Substitutions in a minibinder against salmon tumor necrosis factor alpha-induced protein 8-like protein 2

The target was tumor necrosis factor alpha-induced protein 8-like protein 2 from Salmo salar.

Target sequence: MESFSSKDMAMKAQKKILSHMASKSMVQMLIDDTSSEILDELYRISKEHSGNRTEAQKVVKDLVKVVVKVGVLFRHNRFSKEELSLAQDFKKKLHQGVMTAISFQEVEFTFDKAVMTELLTDCRDILLKLVEKHLTLKSFGRIRHVFNHYSDPDLLTNLYTPGGPLWPNLTKICNGLNKLVEEGKL

Starting minibinder sequence: MSEEVINIKILLLWVMRKLKRKAKKLKKGSKERIELEEAIELLKKYYKQDDSEKILETIEKNRYLI

Predicted complex (target, then binder):
Amino acid sequence: MESFSSKDMAMKAQKKILSHMASKSMVQMLIDDTSSEILDELYRISKEHSGNRTEAQKVVKDLVKVVVKVGVLFRHNRFSKEELSLAQDFKKKLHQGVMTAISFQEVEFTFDKAVMTELLTDCRDILLKLVEKHLTLKSFGRIRHVFNHYSDPDLLTNLYTPGGPLWPNLTKICNGLNKLVEEGKL
Amino acid sequence: MSEEVINIKILLLWVMRKLKRKAKKLKKGSKERIELEEAIELLKKYYKQDDSEKILETIEKNRYLI
Repeated sequence: MESFSSKDMAMKAQKKILSHMASKSMVQMLIDDTSSEILDELYRISKEHSGNRTEAQKVVKDLVKVVVKVGVLFRHNRFSKEELSLAQDFKKKLHQGVMTAISFQEVEFTFDKAVMTELLTDCRDILLKLVEKHLTLKSFGRIRHVFNHYSDPDLLTNLYTPGGPLWPNLTKICNGLNKLVEEGKL
Repeated sequence: MSEEVINIKILLLWVMRKLKRKAKKLKKGSKERIELEEAIELLKKYYKQDDSEKILETIEKNRYLI
């Protein structure tokens, strides 16, 4: 097997990070069919945008590692009262970004890259503040890498171009995101 | 664009999505569906104005459609 598999990569990253842990709730979201499909499409978008398979694999790997590490912090109750307030801010802003991303695709001619970039940048900044006392410079780099990559205005403009080469990928991502929202997971 | 304008545009965008999903549950070409689709296009016009006072005024004037 020579193709990229987000599910296989997520399982490997999970095992490496969670070697002594009982809970898999956050990684199960990424492992299920919906999460796997979203990650596969994010890989394809990144590969098309960068023209570089290795760079695309790296950004998706960074995303998975960030999700797992944040999940570990929650599972072990590592956040203070103030940090739990930041976590709620992050969840609210992420939900707002997800719903806006879906809505831009569903309602024709509404895409606004400044709005999408602002929402993703806000998510990045809140997450960095949430984890600043818990993770390392390497992890901060992963967070910046993921959010900066997917908030790139040229990437977003190409992605939200109806009839463009990335439109089918966007459609699959939005369908998956909407399903997760309906399930209460986003 | 200010944070306030962005938030109001997002609100209007979500309203348009809600109306579009409501319209999709109706028979294509029905009077009710066409009315919703026309309302969405009108709201889309106001959405593109990027003026928070105008956007809010537009939402209020068209509340009967929601």

All structures and outcomes here were predicted by computation, and none was measured in an experiment.

The first mutant carried R21N in helix 1 of the binder, and the predicted effect on binding was negative. R21 had formed a salt bridge with target E106, which the short, neutral asparagine hardly reached. Binder W14 also lost its contacts with target Q96, M99 and T100. Arginine's length and charge may therefore have helped to seat the whole helix. The starting design remained the current lead.

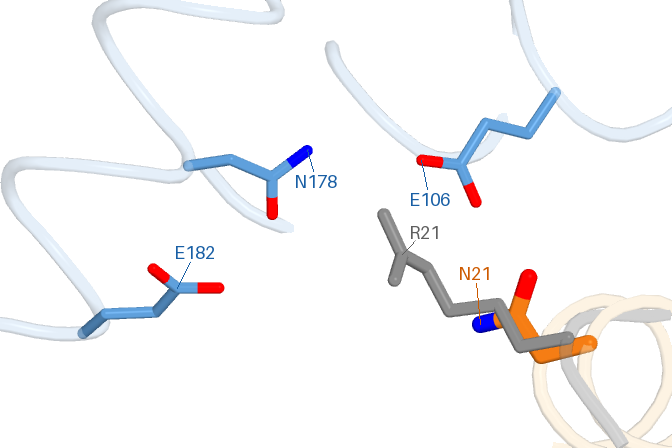
Binder substitution R21N near target E106, N178 and E182, with the old side chain in gray, the new one in orange and target residues in blue. These views use one predicted model apiece and draw its polar contacts as dashes; a bond that most other predictions lack is treated as absent in the text.

In the computational screen, I6R together with Y47F was predicted to strengthen binding. In helix 1, I6 had rested against target V115 and E118. Arginine kept that packing and added salt bridges to target E118 and D122, although it lay near the like charge of target K93. Binder E3 gained a salt bridge with that lysine. In helix 2, F47 gave up the tyrosine's hydrogen bond to the backbone of target T110 but packed against both T110 and target F104. Charge pairing and ring packing were both plausible contributors, and this mutant could not separate them. Both substitutions entered the current lead.

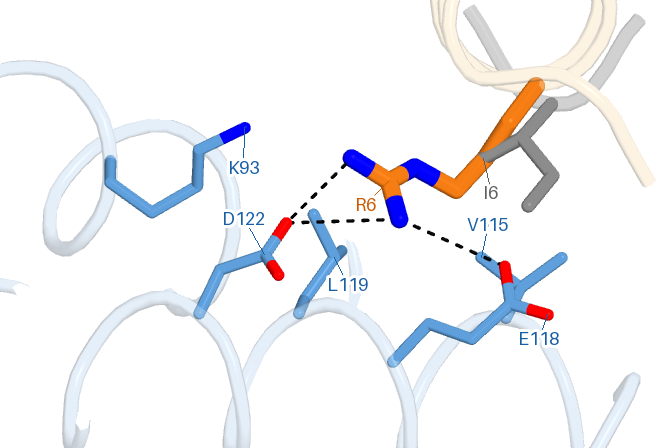
Binder substitution I6R with target K93, V115, E118, L119 and D122.

When L13V and R17M were tried together in helix 1, modelled binding dropped. L13 had lain against target T100, S103, F104 and T110, and the shorter valine no longer reached T100. M17 lay along target I102, S103 and E106, but could not reproduce the arginine's salt bridge to E106 or its hydrogen bond to target N178, which passed to binder R21. Polar contacts made by binder E3, N7 and K44 also disappeared. Either substitution could have been responsible, and neither was kept.

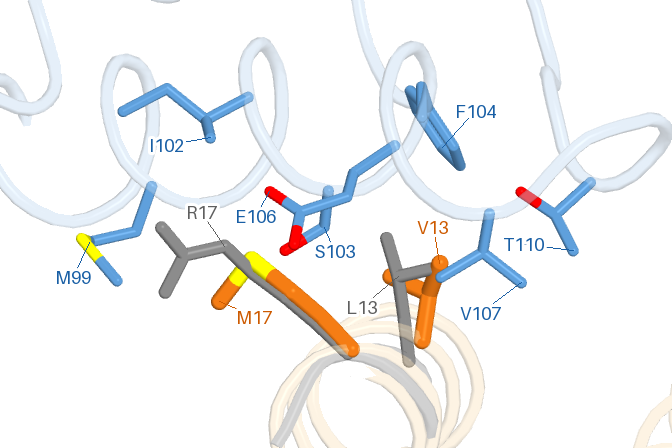
Binder substitutions R17M and L13V among target residues including S103, F104, E106 and T110.

The predicted effect of R63K on binding was neutral. This position in helix 3 made no lasting contact with the target as either arginine or lysine, and the exchange preserved the positive charge. The current lead kept R63.

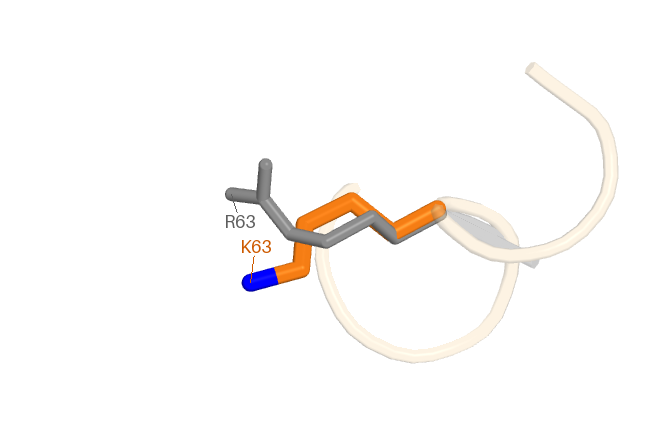
Binder substitution R63K, with no target residue close enough to be drawn.

The pair I10Y and M16Y, both in helix 1, was predicted to weaken binding greatly. I10 had nestled among target Q96, V115 and L119, while M16 had touched target V107. The mutant could not be placed reliably on the target, so there were no new contacts to interpret. A bulky, rigid tyrosine may have fitted poorly where an aliphatic side chain had been, but the loss could not be assigned to either position. Both substitutions were dropped.

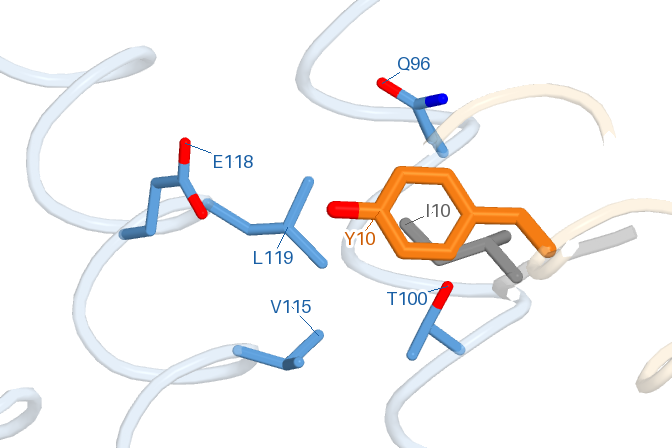
Binder substitution I10Y with target Q96, T100, V115, E118 and L119.

With W14H and F47L in place, modelled binding fell sharply. W14 had covered target Q96 and M99 and donated a hydrogen bond to target T100. The smaller histidine retained M99 and bonded to target S103 instead. L47 still touched target T110 but lost target F104. Other contacts rearranged, with binder M16 shifting from target V107 to F109. Shrinking both aromatic side chains probably loosened the fit, though their separate costs were unknown. The current lead was unchanged.

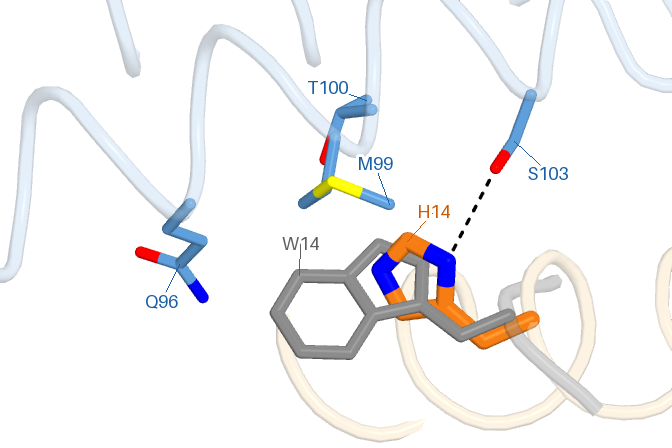
Binder substitution W14H with target Q96, M99, T100 and S103.

The combined effect of W14F and L56I on predicted binding was neutral. Phenylalanine lost the tryptophan's hydrogen bond to target T100 and its contact with target Q96, yet its ring sat against target M99 and T100. Position 56, in helix 3, had no stable contact before or after. This suggested that the hydrogen bond was dispensable when a sizeable aromatic ring covered the patch. Neither substitution was carried forward.

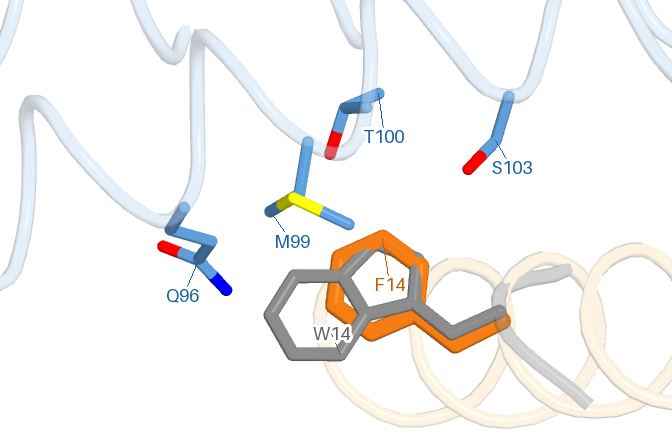
Binder substitution W14F beside target Q96, M99, T100 and S103.

In the screen, K45I was predicted to leave binding essentially unchanged. Neither side chain at this helix 2 position engaged the target consistently, which probably explained why trading a charge for a hydrophobic group mattered so little. K45 was retained.

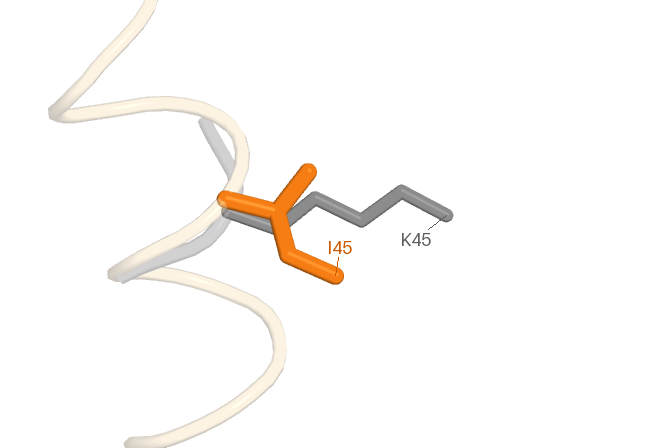
Binder substitution K45I, with no target residue near enough to appear.

When E3Y and R6N were tried together, computed binding dropped steeply. Y3 leaned on target E118, but gave up the glutamate's salt bridge to target K93, along with its unfavorable closeness to target D122. N6 still touched target V115 and formed a hydrogen bond to E118, but the arginine's salt bridges to E118 and D122 were gone. The likely lesson was that neutral side chains served this charged patch poorly, although the two substitutions were not separated. The current lead kept E3 and R6.

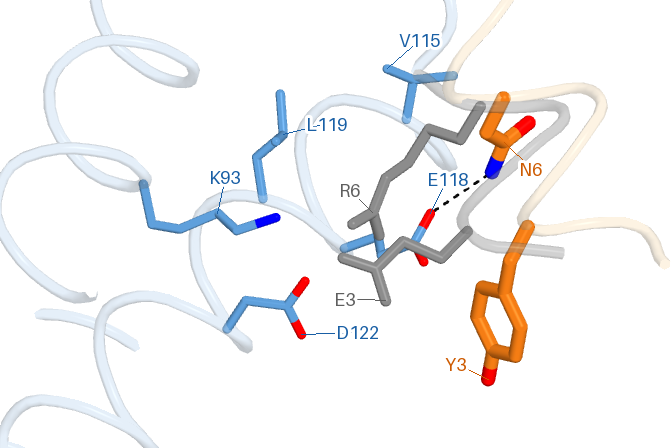
Binder substitutions R6N and E3Y with target K93, V115, E118, L119 and D122.

The effect of W14Y on predicted binding was slightly positive. Like tryptophan, tyrosine packed against target M99 and formed a hydrogen bond with target T100. It also replaced the packing against target Q96 with a hydrogen bond to that residue's backbone, and binder M16 gained a contact with target T110. A ring tipped with a hydroxyl seemed to suit this partly polar surface a little better. Y14 became part of the current lead.

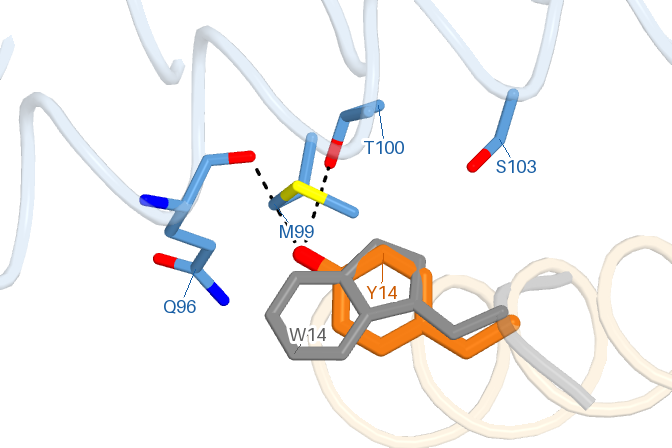
Binder substitution W14Y with target Q96, M99, T100 and S103.

K44F, in helix 2, was predicted to leave binding about the same. K44 had formed a hydrogen bond to the backbone of target E108 and lain against target T110. Phenylalanine lost that bond and packed against target F109 and T110 in the same loop. Nearby, binder L13 gained target V107, while binder M16 lost V107 and T110. Gains and losses apparently cancelled, and K44 stayed.

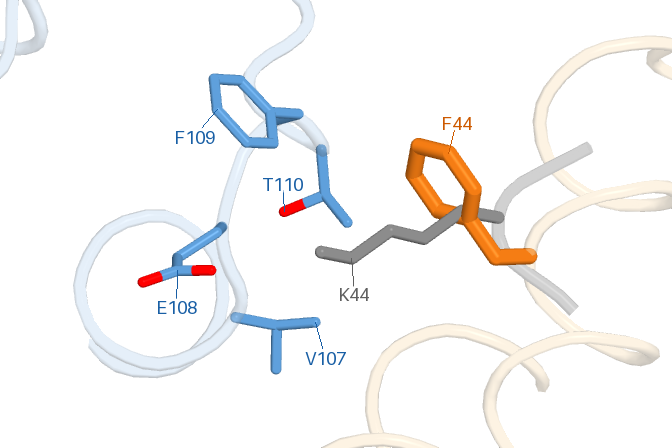
Binder substitution K44F with target V107, E108, F109 and T110.

When F47Y and Y64H were tried together, modelled binding held steady. Y47 recovered the hydrogen bond to the backbone of target T110 and gave up the contact with target F104. Position 64, in helix 3, made no persistent contact with either side chain. The two rings thus appeared roughly interchangeable at position 47. This hinted that I6R had supplied the earlier gain, although no mutant tested it alone. The current lead retained F47 and Y64.

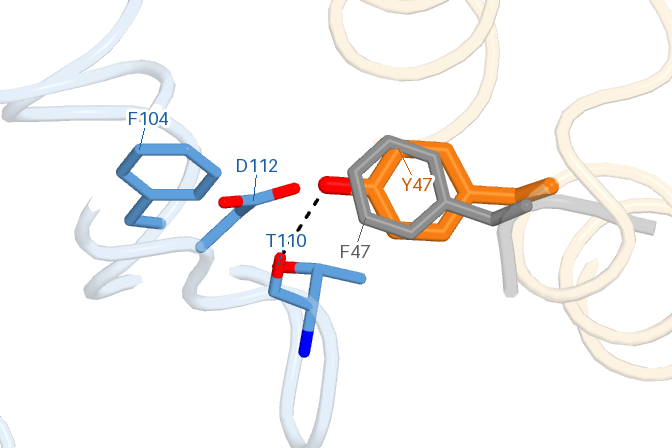
Binder substitution F47Y with target F104, T110 and D112.

The predicted effect of Y14N on binding was negative. Asparagine only grazed target S103, losing the tyrosine's packing against target M99 and its hydrogen bonds to target Q96 and T100. Binder R17 also lost its bond to target N178. Taken with the other variants at position 14, this implied that a polar group could not replace the reach and surface of a large ring. Y14 was kept.

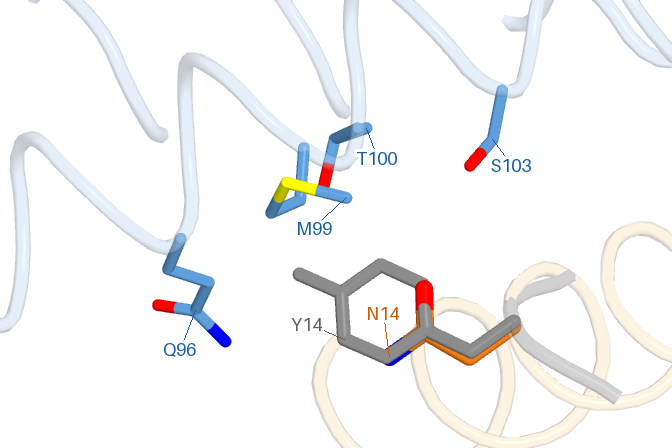
Binder substitution Y14N beside target Q96, M99, T100 and S103.

In the screen, I8A was predicted to strengthen binding. Although position 8 lay in helix 1, neither isoleucine nor alanine made a stable contact with the target, and elsewhere binder E3 lost its salt bridge to target K93. The contacts did not explain the improvement. A8 joined the current lead.

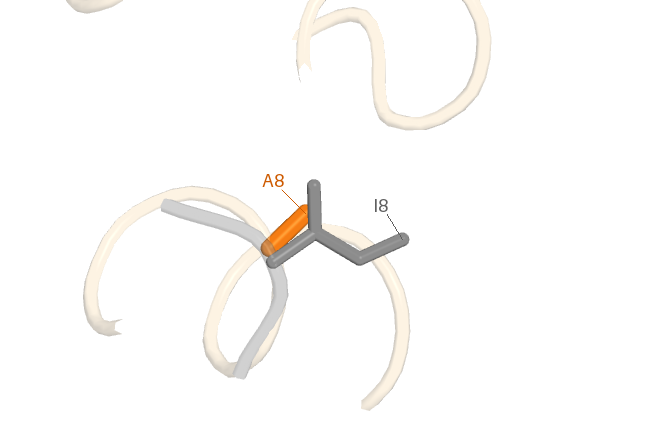
Binder substitution I8A, with no target residue close enough to be shown.

The best design overall carried I6R, I8A, W14Y and Y47F. It was predicted to bind far better than the starting design, and its interface was modelled with confidence.

Final minibinder sequence: MSEEVRNAKILLLYVMRKLKRKAKKLKKGSKERIELEEAIELLKKYFKQDDSEKILETIEKNRYLI

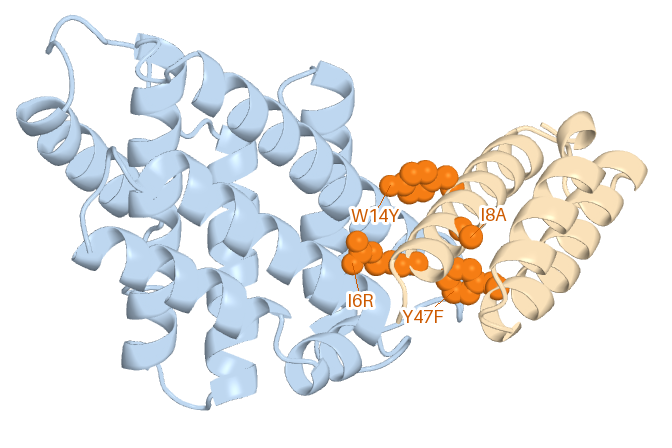
The whole final complex, with the target in pale blue, the binder in pale orange and the side chains that differ from the start as orange spheres.

The predictions favored a binder whose first helix presented a largely hydrophobic middle flanked by positive charges. In the middle, binder I10 fitted against target Q96, V115 and L119, binder L13 against target T100, S103, F104 and T110, and binder M16 against target V107 and T110. Position 14 called for a large aromatic ring over target M99, with tyrosine slightly ahead. On one flank, binder R6 paired with target E118 and D122, and binder K9 with target D112. On the other, binder R17 and R21 paired with target E106, and binder K20 with target E108. K9 and K20 were never varied, so their value was inferred from contacts alone.

Helix 2 was more accommodating, with phenylalanine or tyrosine tolerated at position 47 and lysine or phenylalanine at position 44. Away from the contacts, alanine was favored over isoleucine at position 8, while mutants involving positions 45, 56, 63 and 64 changed little. The predictions disfavored asparagine at positions 14 and 21. On the less specific evidence of paired substitutions, they also argued against removing the charges at 3 and 6, placing tyrosines at 10 and 16, combining a shorter residue at 13 with a neutral one at 17, and shrinking the aromatic side chains at 14 and 47 together.